The binder covers a mostly helical face of a RelE/ParE family toxin from a Lachnospiraceae type II toxin-antitoxin system. Aromatic and acidic side chains sit close together on this surface, with a strand at its edge.

Target sequence: MNYKIVYSPVAVADMGQAWDEIYEASVDFDIADNYIADLRAKLKTVSKCPKTGERLYYEGIFTGIYYVSHKKYSAFYRIRDGRIEVGRVLYNRSEHISIVIKSMDEE

Starting nanobody (VHH): QVQLVESGGALVQPGGSLRLSCAASGFAVSNAHSRWYRQAPGKEREWVAGMSASGRYTSYEDSVKGRFTISRDDARNTVYLQMNSLKPEDTAVYYCNVYYLGKYWGQGTQVTVSS

The two are predicted to dock like this:
Amino acid sequence: MNYKIVYSPVAVADMGQAWDEIYEASVDFDIADNYIADLRAKLKTVSKCPKTGERLYYEGIFTGIYYVSHKKYSAFYRIRDGRIEVGRVLYNRSEHISIVIKSMDEE
Amino acid sequence: QVQLVESGGALVQPGGSLRLSCAASGFAVSNAHSRWYRQAPGKEREWVAGMSASGRYTSYEDSVKGRFTISRDDARNTVYLQMNSLKPEDTAVYYCNVYYLGKYWGQGTQVTVSS
């Protein structure tokens, strides 16, 4: 059984920002497109067994948020009602952990 | 679901202008990376212009640079290609293409530049 992958409006905006950042570094539309496509493909690799994704911990406690990574970006998701619900897509920075938890807390 | 409908293709004289429209439904164009392609008879489909979802970055194929402008109207959920100083070589079917959680194509609109 494959879990359906859905993206929040914030996650879609995050991917647009990531695309811009990748384009700024590469100056190539195809490189930026493929980078985002590859990150999305990482989500598909866990769609049968979404609990196999990386687990996000805060102060030693599992937050209930999972993630996958492609190079420097991670897609953060919750598992709910037969769905993988992607809430954020962010550059890999330690300060983003609190942003992810706060923005996805209402799930 | 996601749909793209191109319109605005016509027969025009060399030197004329034409604006193509790509009306989108099922998603907001501000969340998609938009492109225009064209295909002339007997030729491969070629990229013409592109715009990032943010709208900050646009890029053009060399032969249309300075003559064609890609733009977007978020309120109308429509992507445009303004085509000025048209030449017979611009004769082709023009296709709208977006990257929004997948790659989607319109059905095309015919542009013919002839005396």

Residues are numbered sequentially along each chain, not by an antibody scheme. Every structure and every shift in binding here is a model's prediction rather than an observation. Each design is compared with the reference, the best design so far, and inherits its sequence.

## Design 1: Ala53Lys + Leu101Glu

The binder's Ala53, in CDR2, has no steady contact, while Leu101 in CDR3 lies against the target's Tyr7 and hydrogen bonds to Arg40 through its backbone. Computed binding goes down, and the complex cannot be placed reliably. A carboxylate is probably a poor substitute for leucine against a ring, though either change could be responsible.

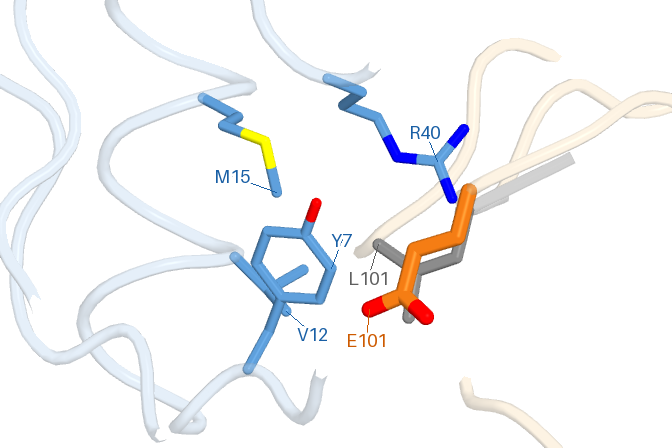
Leu101Glu laid onto the reference pose near target Tyr7 and Arg40, with the old side chain gray, the new one orange and target residues blue. Each close-up shows one of several predicted models, with close polar atoms joined by dashes; the text counts only contacts that most of the models share.

## Design 2: Tyr57Ser

Tyr57 in CDR2 rests on the target's Asp20, Tyr23 and Glu24, and hydrogen bonds to Glu24. With serine, computed binding drops and the pose becomes uncertain. Serine keeps a hydroxyl but is presumably too short to cover this stretch of helix.

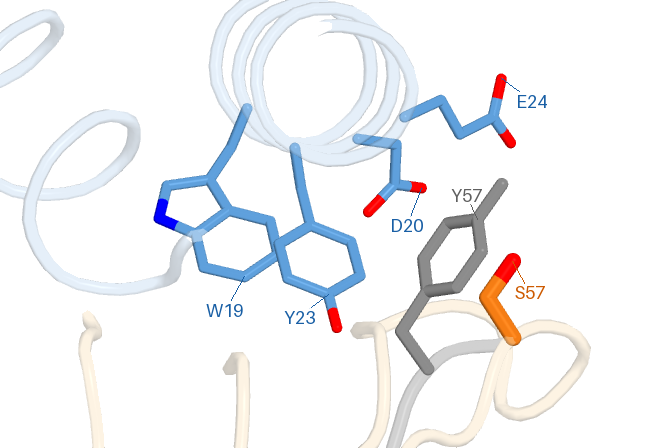
Tyr57Ser beside target Asp20, Tyr23 and Glu24.

## Design 3: Arg35Phe

Arg35 in CDR1 forms salt bridges with the target's Asp30 and Asp33. The swap lowers computed binding and leaves no dependable pose. Phenylalanine cannot pair with carboxylates, which likely explains the loss.

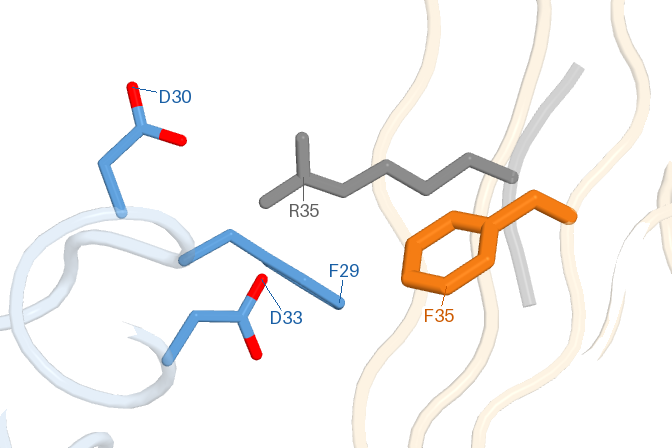
Arg35Phe with target Phe29, Asp30 and Asp33.

## Design 4: His33Arg + Ser52Asp

His33 in CDR1 and Ser52 in CDR2 both lean on the target's Trp19. Computed binding falls, again without a settled pose. Charged groups may sit badly around the indole, but their effects cannot be separated.

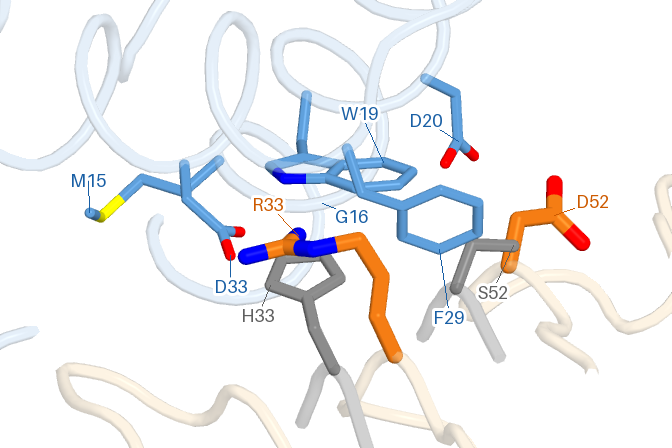
His33Arg + Ser52Asp near target Trp19, Asp20 and Asp33.

## Design 5: Tyr57Gln + Tyr100Gly

Tyr57 covers the target's Asp20, Tyr23 and Glu24, whereas Tyr100 in CDR3 only grazes Val12. The pair sends computed binding down, and no clear arrangement emerges. Losing the ring at 57 is the likelier cause, although glycine could also loosen CDR3.

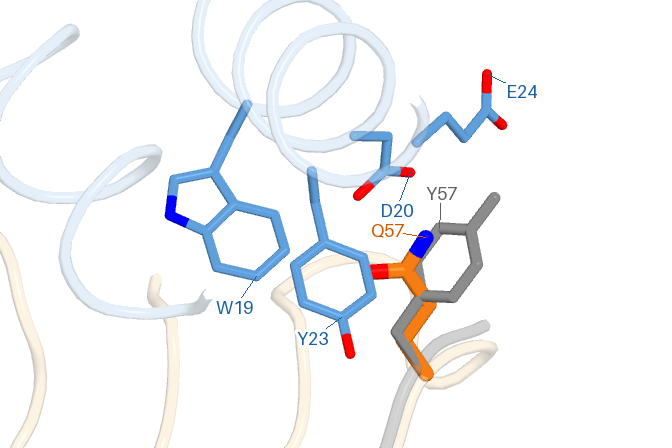
Tyr57Gln laid onto the reference pose by target Asp20, Tyr23 and Glu24.

## Design 6: Asn31Asp + Gly50Ile + Tyr57Phe

Asn31 in CDR1 touches the target's Val12, Gly50 in CDR2 just brushes Phe29, and Tyr57 lies along the helix, bonded to Glu24. Computed binding goes up sharply, and this becomes the reference.

Asp31 stays on Val12, Phe57 keeps the packing without the hydrogen bond, and Ile50 reaches Tyr23 and Phe29. The binder's Trp47 replaces Ser59 against Phe29, and its Lys103 pairs with Asp33. Filling the space beside the target's rings is a plausible gain, but no change can be credited alone.

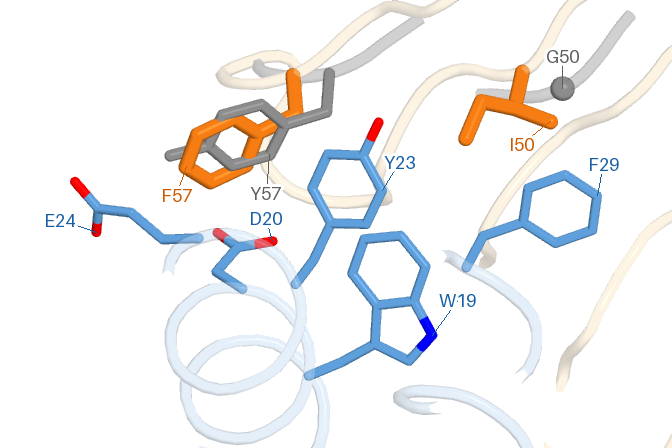
Tyr57Phe and Gly50Ile near target Tyr23, Glu24 and Phe29.

## Design 7: Tyr99Asp

Tyr99 in CDR3 sits against the target's Asp33. Aspartate raises computed binding and is carried forward. It forms a salt bridge with the target's Arg40, which apparently outweighs both the nearby negative charge of Asp33 and the loss of Leu101's backbone bond to Arg40. The binder's Ser59 also takes Phe29 back from Trp47.

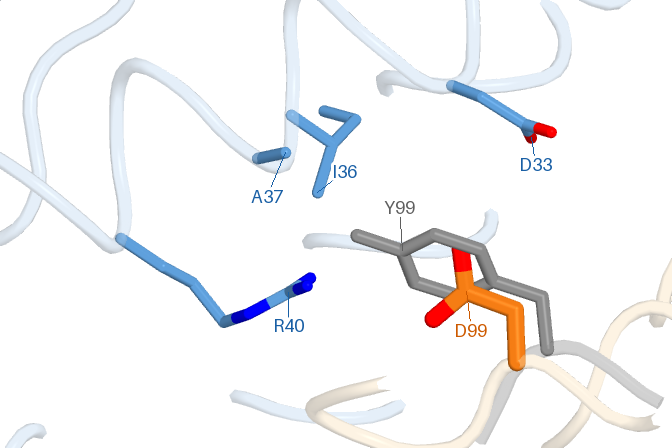
Tyr99Asp with target Asp33 and Arg40.

## Design 8: Arg56Asn + Phe57Trp

In this reference, Arg56 in CDR2 pairs with the target's Asp20 and Glu24, next to Phe57 on the same helix. Computed binding goes down. Trp57 touches the same residues as phenylalanine, but Asn56 offers only a hydrogen bond to Asp20, and the binder's Asp99 loses Arg40. The missing salt bridges seem a likelier cause than the larger ring.

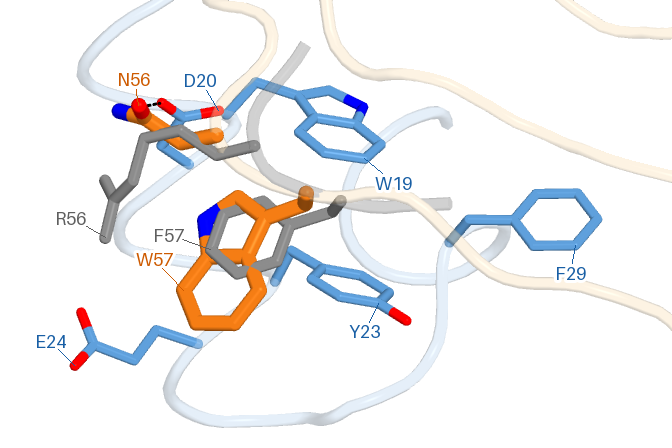
Phe57Trp and Arg56Asn by target Asp20, Tyr23 and Glu24.

## Design 9: His33Leu

His33 lies against the target's Trp19. Leucine here reduces computed binding. It still meets Trp19, but the binder's Leu101 loses a contact with Met15, and Lys103 parts from Asp33. Histidine's flat, polar ring may seat the binder better, though the contacts do not show how.

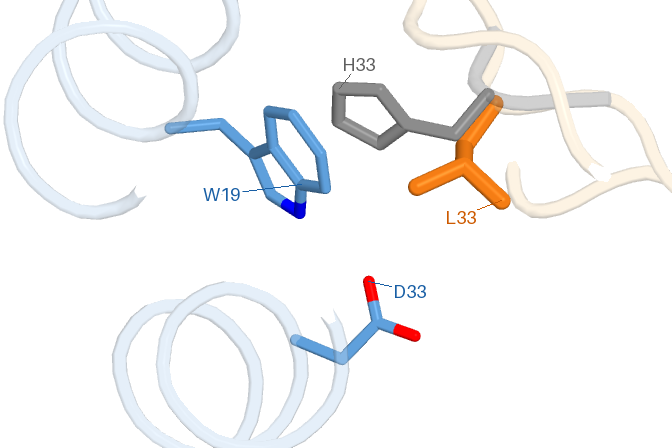
His33Leu with target Trp19 and Asp33.

## Design 10: Ser52Phe + Phe57Thr + Leu101Glu

Ser52 touches the target's Trp19, Phe57 covers Asp20, Tyr23 and Glu24, and Leu101 meets Tyr7 and Met15. Computed binding falls steeply, with no trustworthy pose. Crowding at Trp19, a lost ring and a charge in a nonpolar spot could each contribute.

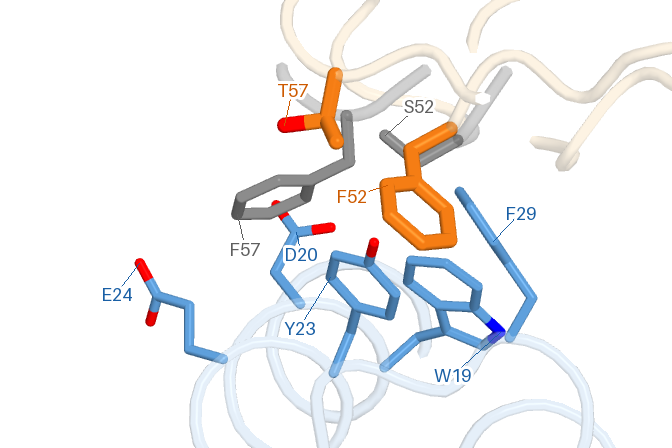
Phe57Thr and Ser52Phe laid onto the reference pose near target Trp19, Tyr23 and Glu24.

## Design 11: Phe57Leu + Leu101Ile

Phe57 spans the target's Asp20, Tyr23 and Glu24, and Leu101 spans Tyr7 and Met15. The result is a large drop in computed binding. Leu57 no longer reaches Glu24, and Ile101 keeps only Tyr7. Both replacements are hydrophobic, so shape and reach appear to matter as well.

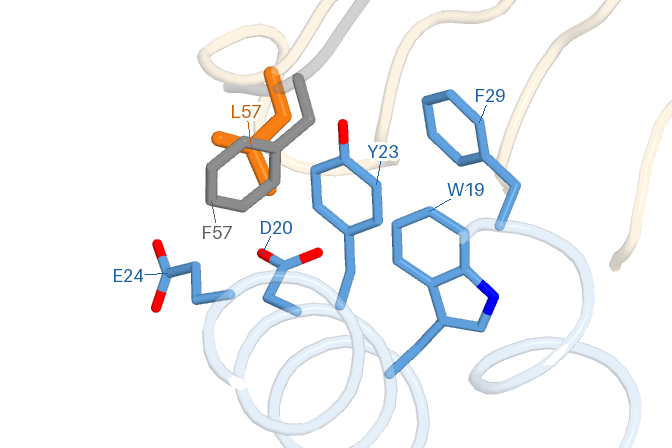
Phe57Leu beside target Asp20, Tyr23 and Glu24.

## Design 12: His33Trp

His33 is again the starting point, resting on the target's Trp19. Tryptophan takes computed binding far down and leaves the pose unresolved. The indole is probably too large; since leucine also does worse, the site seems to want both modest size and histidine's shape or polarity.

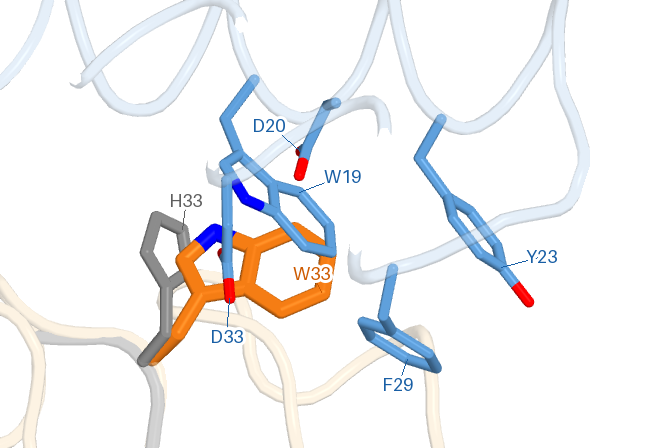
His33Trp laid onto the reference pose near target Trp19, Tyr23 and Asp33.

## Design 13: Ile50Lys + Asp99His

Ile50 now touches the target's Phe29, while Asp99 pairs with Arg40 and sits close to Asp33. Computed binding goes up, and both changes enter the reference.

Lys50 keeps the Phe29 contact and adds a salt bridge to Asp30. His99 gives up Arg40 but hydrogen bonds to Asp33, removing the like-charge pairing. Together they seem to suit this acidic patch well enough to offset the binder's Leu101 leaving Met15 and Lys103 leaving Asp33.

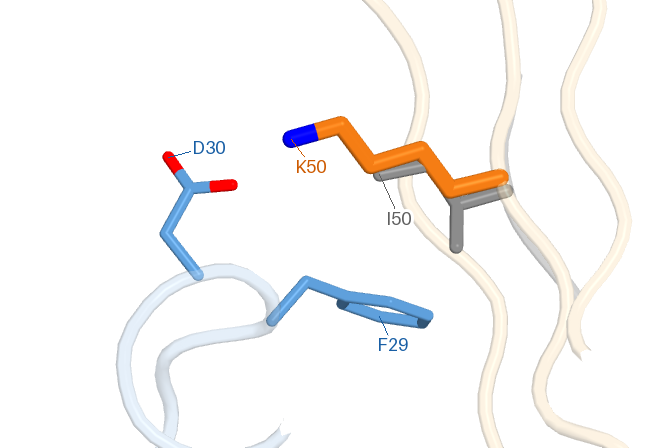
Ile50Lys with target Phe29 and Asp30.

## Design 14: Lys50Gly

Lys50 lies along the target's Phe29 and pairs with Asp30. Going back to glycine lowers computed binding. The salt bridge disappears and Phe29 is hardly contacted, although the binder's His99 gains packing against Asp33. This isolates a benefit of lysine over glycine, probably from both its aliphatic stem and its charge.

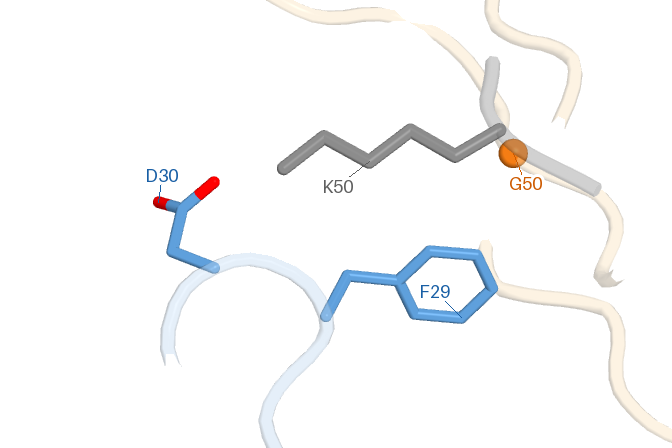
Lys50Gly with target Phe29 and Asp30.

## Design 15: Arg35Lys + Ser54Val

Arg35 bridges the target's Asp30 and Asp33, and Ser54 in CDR2 hydrogen bonds to Asp20. Computed binding goes down heavily, and no convincing pose remains. Lysine may not span the aspartates as a guanidinium does, and valine has no hydroxyl for Asp20; either could be the cause.

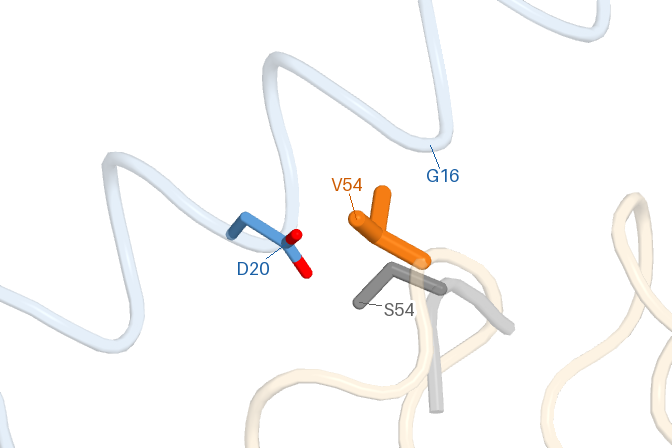
Ser54Val near target Gly16 and Asp20.

## Design 16: Ser54Arg + Phe57Gly + Gly102Pro

Ser54 bonds to the target's Asp20, Phe57 now touches Phe29 as well as Asp20, Tyr23 and Glu24, and Gly102 in CDR3 skims Arg40. There is a steep fall in computed binding, with the placement left uncertain. Removing the ring might suffice, though arginine's bulk and proline's rigidity could add to it.

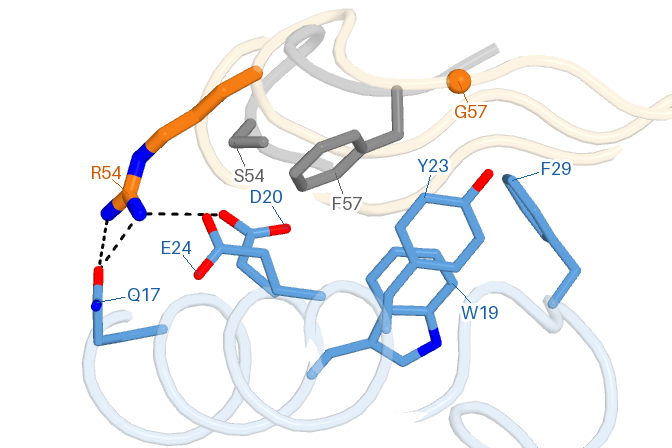
Phe57Gly and Ser54Arg near target Asp20, Tyr23, Glu24 and Phe29.

## Design 17: Phe57Leu

Phe57, against the target's Asp20, Tyr23, Glu24 and Phe29, is here changed on its own. Computed binding drops a long way, and no reliable pose is found. This single change suggests that the site needs a broad, flat side chain, beyond hydrophobicity alone.

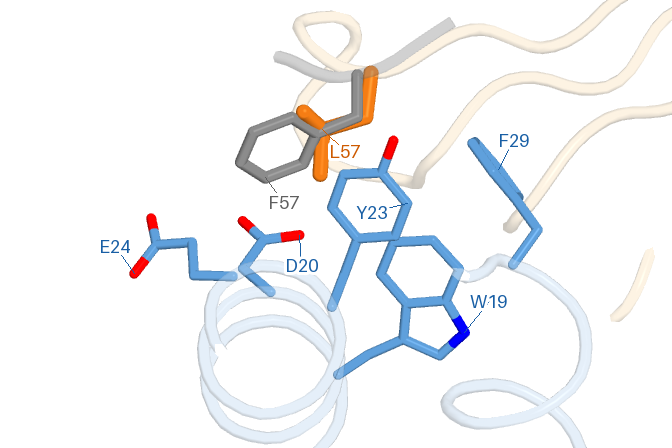
Phe57Leu with target Asp20, Tyr23, Glu24 and Phe29.

## Design 18: Phe57Tyr

Phe57 lies across the same target patch, from Asp20 to Phe29. Computed binding holds about level, and the reference keeps phenylalanine. Tyr57 preserves the packing and hydrogen bonds to Glu24, but the binder's Arg56 loses its salt bridge to that residue, so the two effects may cancel. This hints that design 6 owed its gain mainly to its other changes.

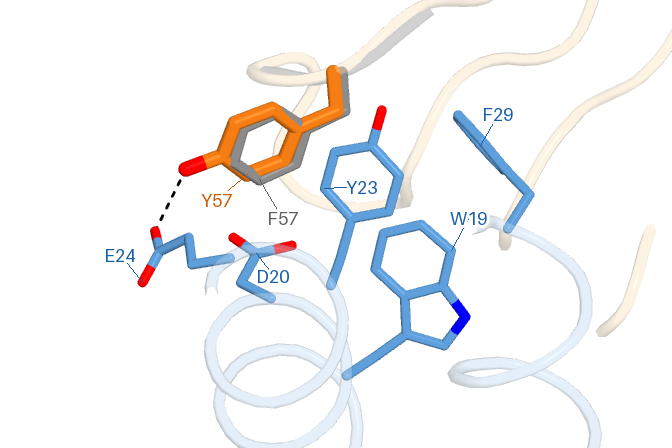
Phe57Tyr with target Asp20, Tyr23, Glu24 and Phe29.

## Design 19: Ser54Asn + Leu101Gln

Ser54 hydrogen bonds to the target's Asp20, and Leu101 rests on Tyr7. Computed binding goes down sharply, without a well-defined pose. Asparagine may fit poorly where serine sat, and glutamine offers Tyr7 less nonpolar surface, but neither is tested alone.

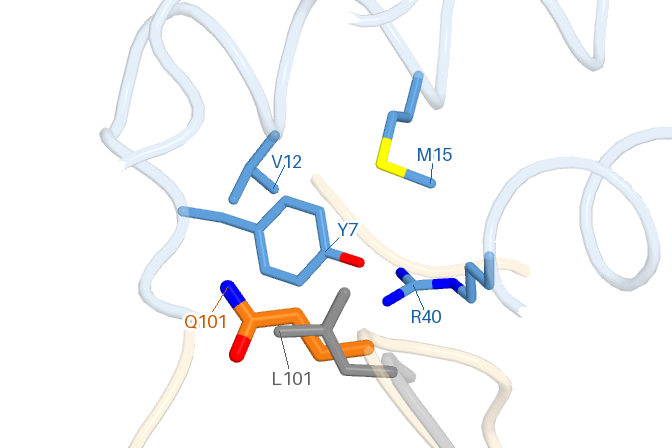
Leu101Gln near target Tyr7, Val12, Met15 and Arg40.

## The best design

Design 13 is the overall best, differing from the start by Asn31Asp + Gly50Lys + Tyr57Phe + Tyr99His. Its computed binding is far above the starting nanobody's, and its interface is predicted with confidence.

Final sequence: QVQLVESGGALVQPGGSLRLSCAASGFAVSDAHSRWYRQAPGKEREWVAKMSASGRFTSYEDSVKGRFTISRDDARNTVYLQMNSLKPEDTAVYYCNVHYLGKYWGQGTQVTVSS

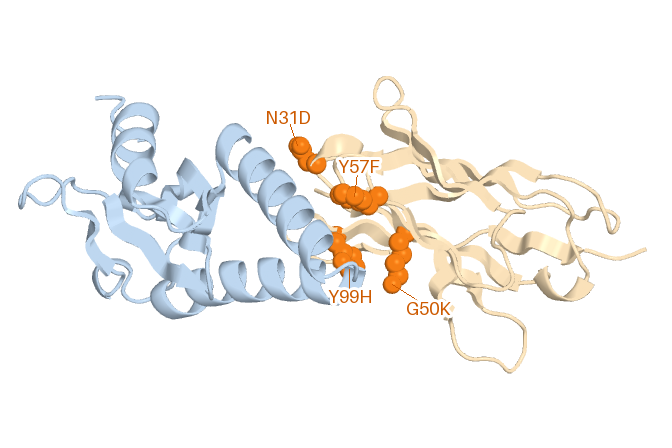
The final complex, with the target pale blue, the binder pale orange and the side chains that differ from the start as orange spheres.

## What this target wants

The predictions favor a binder that covers the target's rings and answers the carboxylates around them. The best-supported binder positions are 57, where phenylalanine or tyrosine lies over Tyr23 and its neighbors; 33, where histidine meets Trp19; 35, where arginine pairs with Asp30 and Asp33; and 50, where lysine serves both Phe29 and Asp30. At 99, aspartate facing Arg40 improves on tyrosine, and histidine facing Asp33 does better still when accompanied by Lys50.

The predictions also favor keeping the binder's Ser52 by Trp19, Ser54 by Asp20, Arg56 by Asp20 and Glu24, and Leu101 on Tyr7, though these are only changed in combinations. Asp31's own contribution is likewise unknown. The changes to avoid are a non-aromatic residue at 57, leucine or tryptophan at 33, loss of the positive charge at 35, glycine at 50 and, less certainly, a polar side chain at 101.